A protein surface that mixes charged and hydrophobic side chains sets a binder two tasks: covering the nonpolar groups, and finding partners for the charges it cuts off from water. The HNH domain of the CRISPR-associated endonuclease Cas9 from Neisseria meningitidis presents such a site, built mostly from helices. The binder here is a 116-residue nanobody. All structures and outcomes below are computed rather than measured, with each effect judged at a predicted interface.

Target sequence: SFKDRKEIEKRQEENRKDREKAAAKFREYFPNFVGEPKSKDILKLRLYEQQHGKCLYSGKEINLGRLNEKGYVEIDHALPFSRTWDDSFNNKVLVLGSENQNKGNQTPYEYFNGKDNSREWQEFKARVETSRFPRSKKQRILLQKFDEDGFKERNL

Starting nanobody: QLQLVESGGGLVQAGGSMRLSCAASGTSDLSLMGWHRQAPGKQRELVAKIIFERIIYDDSVKGRFTISRDNTKNTVYLQMNSLKVEDTAVYYCAAELGFTSFKKYWGQGTQVTVSS

Here is the predicted structure of the unmutated complex.
């Protein structure tokens, strides 16, 4: 409808302005960055802020000055891409490169032994809940069970 | 609501020192705080900014000014040493909410006047 088109256009303009402001803020934070920051560079900084400067999996501090260093941090699929085909922002988190190798093809619930309500799971859940992530992203990251085939079908 | 209240400004001789304070209310997160200044007839410009564990200073104040924070008092400070007449301005405390909102929040400002 006419109303729906106007609402979509408003959302698109707001998203464009946010990306422009994010790029400007990135350059303010990293004035010596070589070249133009790409979407991935800006996403690392956005996730850093949303996660209060900490690795989501370990809770260890991320050194902001090293954020753009190759291999220091990674953007990881919280629910493994091989099992979900979910490449959306709701499934992307910032982690220290060394921490990502240990989780592998597991969900956070599986990796942190969530079925036993482990201390590690409780701490991870608290980090996610206190983050600046939207509610829908928090729910995605904390999924305990999911239908892998249904998930992959929705993400085709 | 986020409110910022500056204090500590006044008249000071060139070469002197002064400390500005910015008391924050409505937030406990001092990770993105800064000081700006505006001289008569000029645009407001950055003086110092806290970005999580990093601090950025304008070149004109580097080595003379120090920004700091006290999370227990929810307060950000600007220690100004070796003041010059050119530092005369209204100084504003600023807060940001990062990538959640690009709006800056400003205090009322405090006048700093450096006499020769």
């Amino acid at each position: 409808s006419f109303k729906d088109r106007k609402e979509i256009e408003k959302r698109q303009e707001e998203n464009r302005k946010d990306r422009e402001k994010a790029a400007a803020k990135f350059r303010e934070y990293f004035p010596n960055f070589v070249g133009e920051p790409k979407s991935k560079d800006i996403l690392k900084l956005r996730l850093y802020e949303q996660q209060h400067g900490k690795c989501l999996y370990s809770g260890k501090e991320i050194n902001l000055g090293r954020l753009n260093e190759k291999g220091y941090v990674e953007i990881d699929h919280a629910l493994p891409f091989s099992r979900t085909w979910d490449d959306s922002f709701n499934n992307k988190v910032l982690v220290l490169g060394s921490e990502n190798q240990n989780k592998g093809n597991q969900t956070p619930y599986e990796y942190f032994n969530g079925k036993d309500n482990s201390r590690e799971w409780q701490e991870f859940k608290a980090r996610v809940e206190t983050s600046r992530f939207p509610r829908s992203k928090k729910q995605r990251i904390l999924l305990q069970k999911f239908d892998e085939d249904g998930f992959k079908e929705r993400n085709l | 609501q986020l409110q910022l209240v500056e204090s500590g400004g006044g008249l000071v001789q060139a070469g002197g020192s002064m400390r500005l304070s910015c008391a924050a209310s409505g937030t406990s997160d001092l990770s993105l705080m800064g000081w700006h200044r505006q001289a008569p007839g000029k645009q407001r410009e950055l003086v110092a900014k806290i970005i999580f564990e990093r601090i950025i200073y304008d070149d004109s104040v580097k080595g003379r000014f120090t920004i700091s924070r006290d999370n227990t008092k929810n307060t950000v400070y600007l220690q100004m040493n070796s003041l010059k007449v050119e530092d005369t301005a209204v100084y504003y405390c600023a807060a940001e909410l990062g990538f959640t909102s690009f709006k800056k929040y400003w205090g009322q400002g405090t006048q700093v006047t450096v006499s020769s």

Numbering is sequential along each chain, not an antibody scheme. At the start, the binder's CDR2 loop lies against target Y29, Y48, E49 and L64. In CDR3, binder F99 sits among target A22, K25, I42, L45, R46 and E49, while binder E96 pairs with target K25. Each mutant is compared with the parent sequence, meaning the best design so far.

The first replacement is I51->F in CDR2, where the isoleucine rests against target Y29. Predicted affinity falls, and the parent sequence is kept. The mutant cannot be placed reliably on the target, so its contacts offer no explanation, though a rigid ring may simply fit this space poorly.

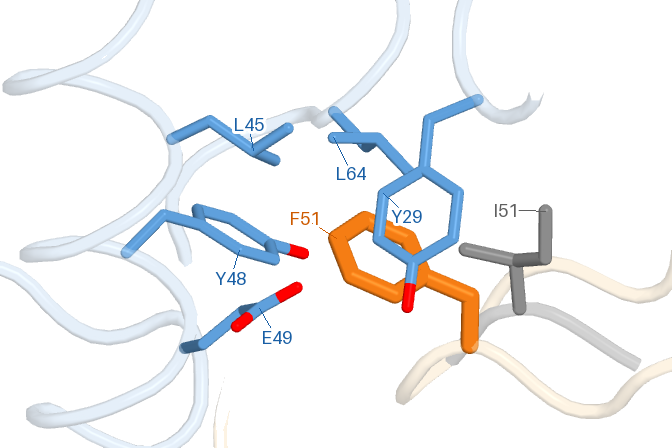
Binder I51->F beside target Y29, L45, Y48, E49 and L64, with the old side chain gray, the new one orange and target residues blue. Only one of the repeated predictions is pictured each time, with dashes for its possible hydrogen bonds; the discussion ignores those that don't recur across predictions.

I56->N puts a polar amide in place of a CDR2 isoleucine that only grazes target E28. Predicted affinity is about the same, and isoleucine stays. Again the modelled pose is too uncertain to interpret, but a residue with so little contact plausibly has little to lose.

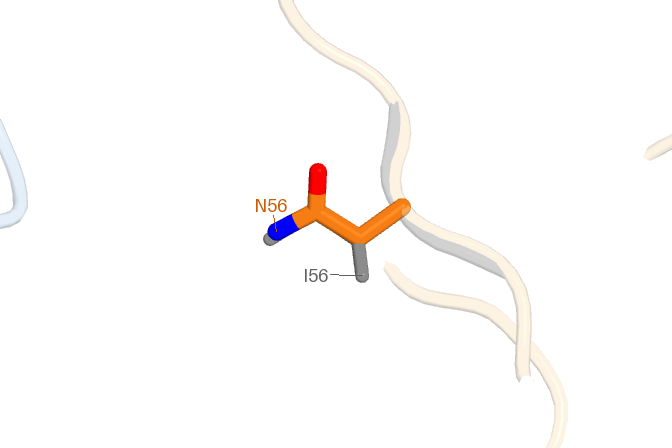
Binder I56->N, with the old binder laid onto the new pose and no target residue near enough to draw.

F52->Y adds a hydroxyl to a CDR2 ring that lies against target Y48 and E49. This mutant is predicted to bind far more tightly and becomes the parent sequence. Tyrosine keeps both contacts, reaches target L64 and forms a hydrogen bond to target E49. Elsewhere, binder R54 and I56 gain contact with target F30 and P31, respectively, and the backbone of binder G98 bonds to target K25. The longer aromatic side chain probably seats the loops better, so the gain need not come from its own hydrogen bond.

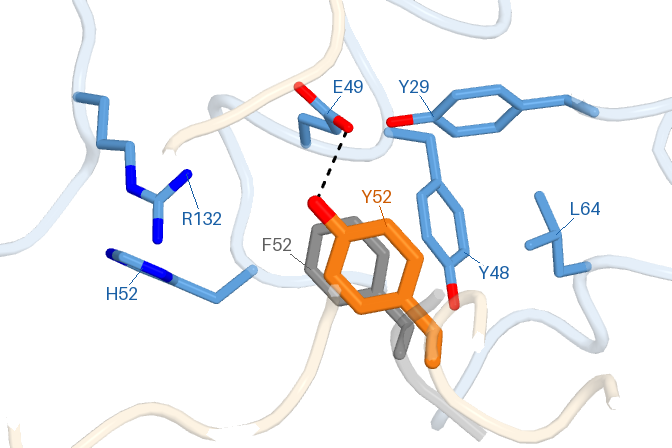
Binder F52->Y among target Y29, Y48, E49, H52, L64 and R132.

R54->L replaces a CDR2 arginine that hydrogen bonds to the backbone of target Y29 and leans on target F30 and L64. Predicted affinity rises, and leucine is carried forward. It gives up the hydrogen bond and touches target F30, L64 and G65. This patch is largely nonpolar, and a compact aliphatic group likely covers it without the cost of partly burying a charge.

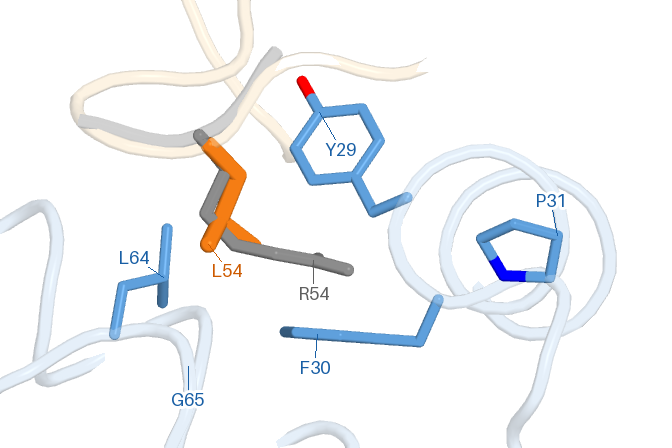
Binder R54->L beside target Y29, F30, P31, L64 and G65.

In CDR3, K104->R exchanges a lysine that forms a salt bridge with target E28. Predicted affinity holds level, so the parent sequence stands. Arginine makes the same bridge, suggesting that either positive group serves. A few contacts disappear elsewhere, including the bridge from binder D29 to target R132, with no evident net cost.

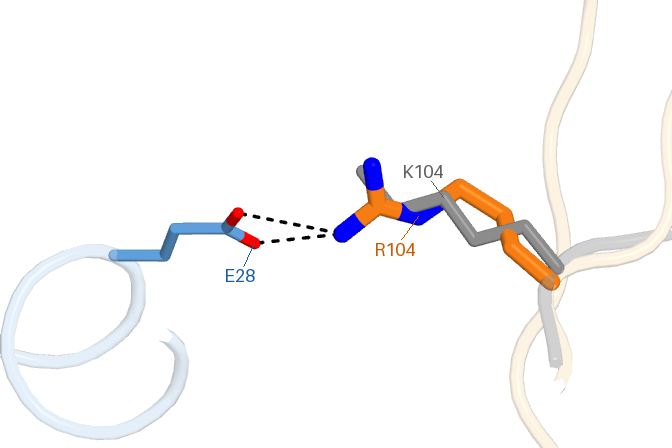
Binder K104->R next to target E28.

The next mutant combines L32->I in CDR1 with S101->T and K104->H in CDR3. In the parent sequence, the leucine touches target Y29, the serine has a backbone hydrogen bond to target K25, and the lysine pairs with target E28. By the model, this mutant is less likely to bind, and it is set aside. Binder I32 only brushes target Y29 and E49, while binder T101 and H104 hold no lasting contact. Histidine is mostly uncharged at neutral pH, making it a poor partner for glutamate. The losses seem to outweigh new hydrogen bonds from binder L97 and T100, but no single replacement can be blamed.

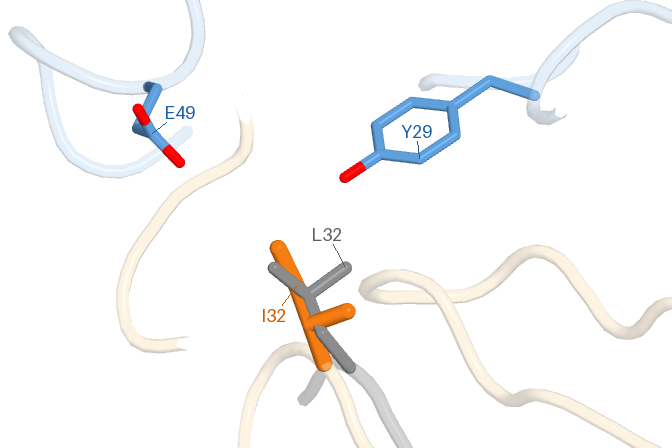
Binder L32->I near target Y29 and E49.

G98->S adds a small side chain to a CDR3 glycine whose backbone bonds to target K25. There is no appreciable change in predicted affinity, and the replacement is not kept. Serine preserves the backbone bond, so the loop apparently does not need glycine's special flexibility.

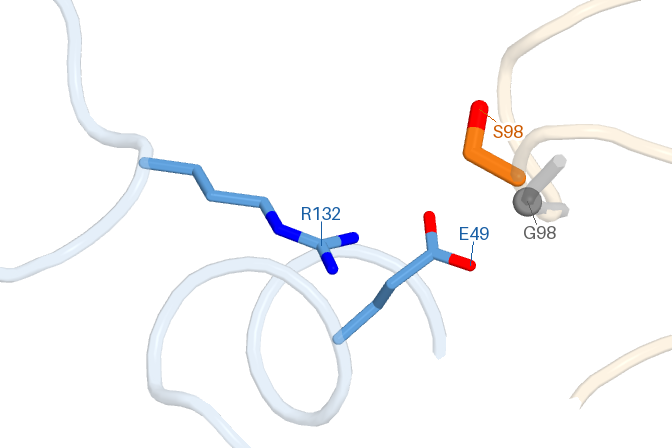
Binder G98->S near target E49 and R132.

F102->W enlarges a CDR3 ring that lies along target K21, A22 and K25. The mutant is predicted to bind about as tightly as the parent sequence, which is retained. Tryptophan touches the same residues, and its extra area seems to find nothing more to cover on this helix.

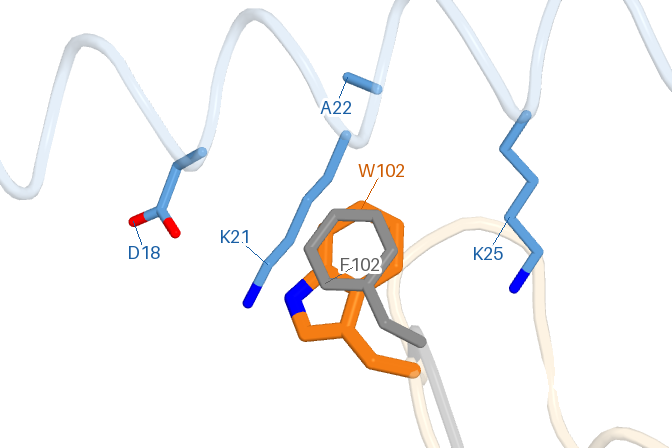
Binder F102->W alongside target D18, K21, A22 and K25.

F102->D exchanges that same ring, with its contacts to target K21, A22 and K25, for a short acid. Predicted affinity is essentially unchanged, and phenylalanine remains. Aspartate trades the packing for a salt bridge with target K21, while binder K104 loses its bridge to target E28. Lysine has both a hydrocarbon stem and a charged tip, which may explain why this stretch of the target accepts either a ring or an acid.

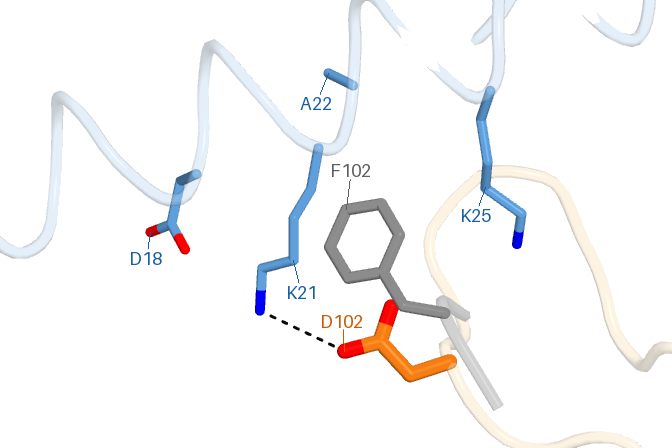
Binder F102->D alongside target D18, K21, A22 and K25.

G98->L places a branched hydrophobic group on the CDR3 glycine that bonds through its backbone to target K25. Predicted affinity falls sharply, and the mutant is dropped. Leucine reaches target E49 and R132, but the backbone bonds to target K25 vanish at both binder positions 98 and 99, and binder Y52 loses its packing against target E49. Since serine is tolerated, the likely trouble is bulk that displaces the loop. New contacts can cost more than they bring.

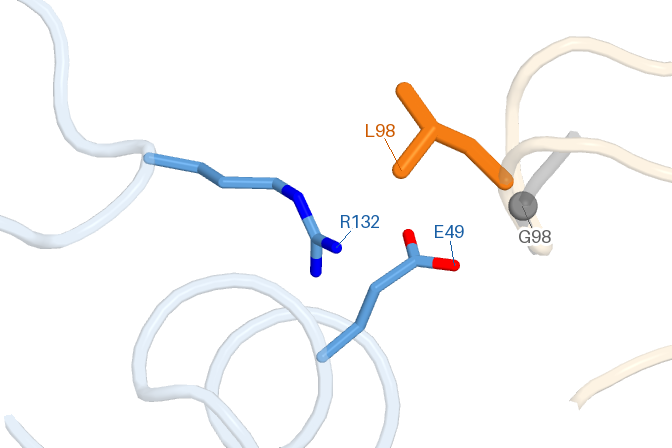
Binder G98->L near target E49 and R132.

E53->N in CDR2 comes together with E96->D and G98->S in CDR3. Binder E53 touches target N63 and L64, bonding to the latter's backbone. Binder E96 bridges to target K25 and hydrogen bonds to target Y29, close to the like charge of target E28, while binder G98 bonds to target K25. Predicted affinity stays about level, and the parent sequence is unchanged. Binder N53 and S98 preserve the backbone bonds, and binder D96 still bonds to target Y29 but touches target K25 without a salt bridge. The set is tolerated, although opposing effects could be cancelling.

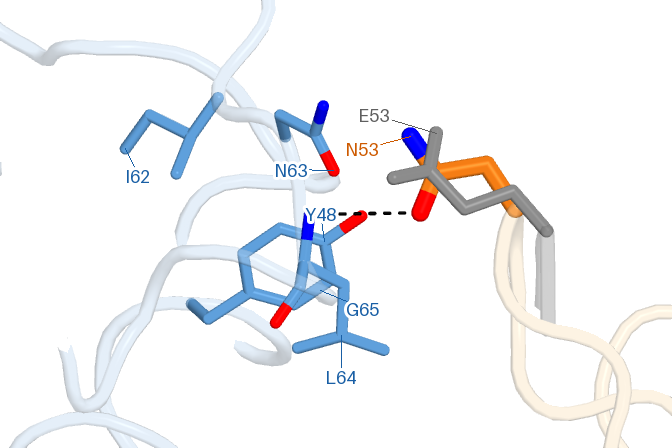
Binder E53->N near target Y48, I62, N63, L64 and G65.

E96->F puts an aromatic ring in place of the CDR3 glutamate that engages target K25 and Y29. The mutant is predicted to bind far more weakly, so glutamate stays. Phenylalanine merely rests against target E28, both polar links are gone, and binder F99 also loses its backbone bond to target K25. A carboxylate here probably helps organize the loop on the target, a benefit that outweighs any repulsion from target E28.

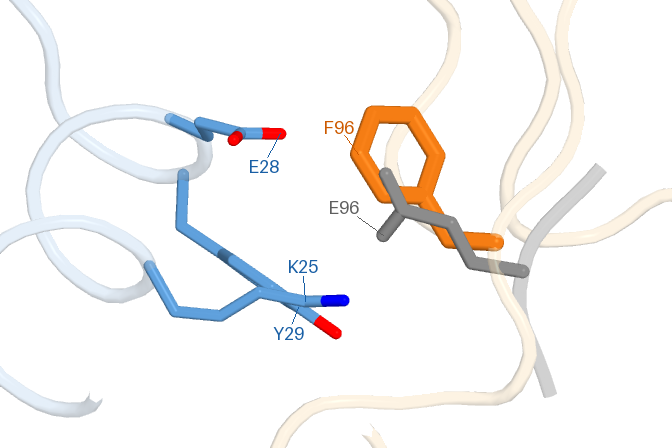
Binder E96->F beside target K25, E28 and Y29.

G98->S, S101->D and K104->R arrive together in CDR3. The glycine and serine being replaced both make backbone bonds to target K25, and the lysine pairs with target E28. Predicted affinity is higher, and all three replacements enter the parent sequence. Each preserves the earlier interaction, while binder K49, E96 and F102 gain packing against target Y29, K25 and D18, respectively, and a little packing is lost elsewhere. An added acid near the target's lysines may help. However, although the other two replacements are neutral singly, S101->D is not tested alone, so the credit belongs to the combination.

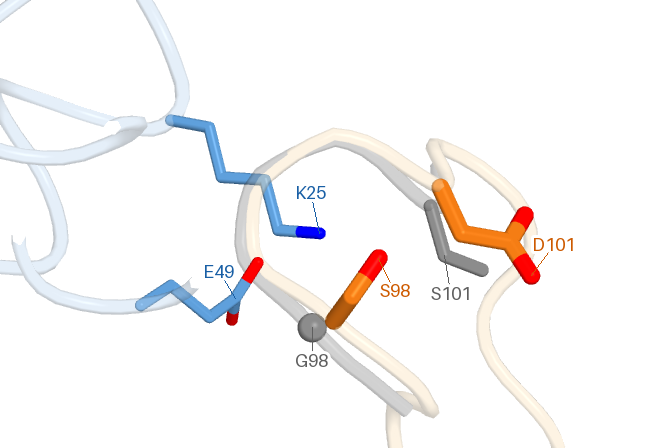
Binder G98->S and S101->D with target K25 and E49.

Back in CDR2, L54->F replaces the leucine covering target F30, L64 and G65. Predicted affinity is lower, and leucine is retained. The ring still touches target L64 and G65 but misses F30, and binder K49 loses its salt bridge to target E28. With leucine ahead of both arginine and phenylalanine, this patch appears to select for size and shape as well as hydrophobicity.

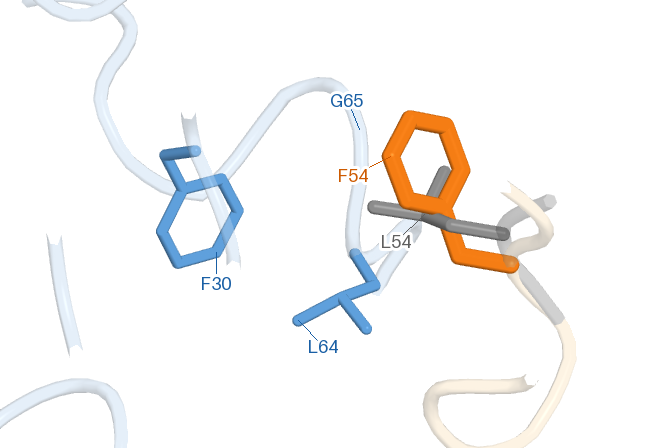
Binder L54->F beside target F30, L64 and G65.

E53->N is now made alone, in a parent sequence where this CDR2 glutamate only skims target Y48 and L64. Predicted affinity rises slightly, and asparagine is carried forward. It has no persistent contact with the target, so the contacts do not explain this small gain.

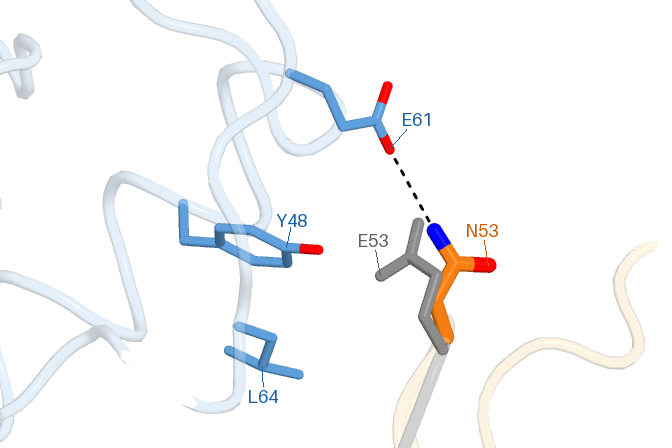
Binder E53->N near target Y48, E61 and L64.

Y52->W exchanges the CDR2 tyrosine that lies against target Y48, E49 and L64 and hydrogen bonds to E49. By the model, the mutant is about equally likely to bind, and tyrosine stays. Tryptophan lacks the hydrogen bond but keeps the packing and extends it to target Y29 and L45. Broader coverage may compensate for the lost bond, and both rings reach target L64, which the original phenylalanine does not.

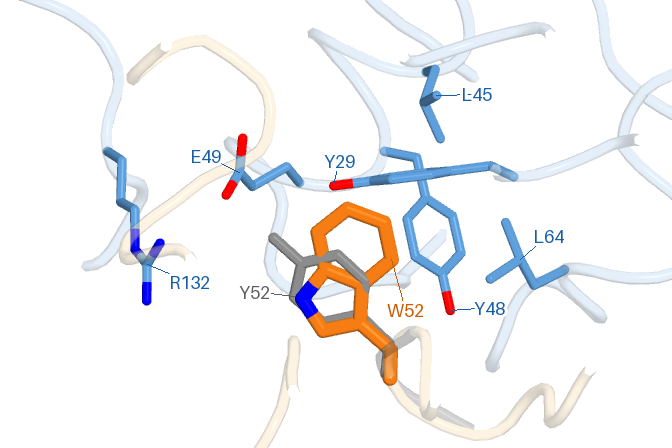
Binder Y52->W among target Y29, L45, Y48, E49, L64 and R132.

The best design overall carries F52->Y, E53->N, R54->L, G98->S, S101->D and K104->R. Its predicted affinity is far higher than that of the starting nanobody, with moderate confidence in the modelled interface.

Final nanobody: QLQLVESGGGLVQAGGSMRLSCAASGTSDLSLMGWHRQAPGKQRELVAKIIYNLIIYDDSVKGRFTISRDNTKNTVYLQMNSLKVEDTAVYYCAAELSFTDFKRYWGQGTQVTVSS

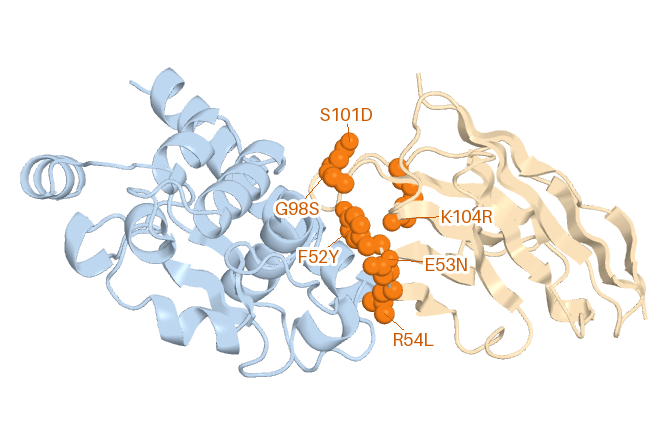
The final complex, with the target pale blue, the binder pale orange and side chains that differ from the start as orange spheres.

Against this target, the predictions favor a CDR2 with a large aromatic residue, tyrosine or tryptophan, at position 52 to span target Y48, E49 and L64, and a leucine at 54 to cover target F30 and L64. Isoleucine suits binder position 51, against target Y29, and asparagine has a slight edge at binder position 53. Binder F99 makes extensive contact between the target's helices, though no mutant tests it.

In the rest of CDR3, the predictions favor an acid at 96 facing target K25 and Y29, a small residue at 98 that preserves the backbone bonds to target K25, and a positive charge at 104 facing target E28. Binder S98, D101 and R104 are favored as a set, while position 102 accepts an aromatic ring or aspartate. The choices to avoid in the binder are phenylalanine at 51 or 54, the combination of I32, T101 and H104, and above all a bulky hydrophobic side chain at 96 or 98, where it is predicted to disrupt the polar network around target K25.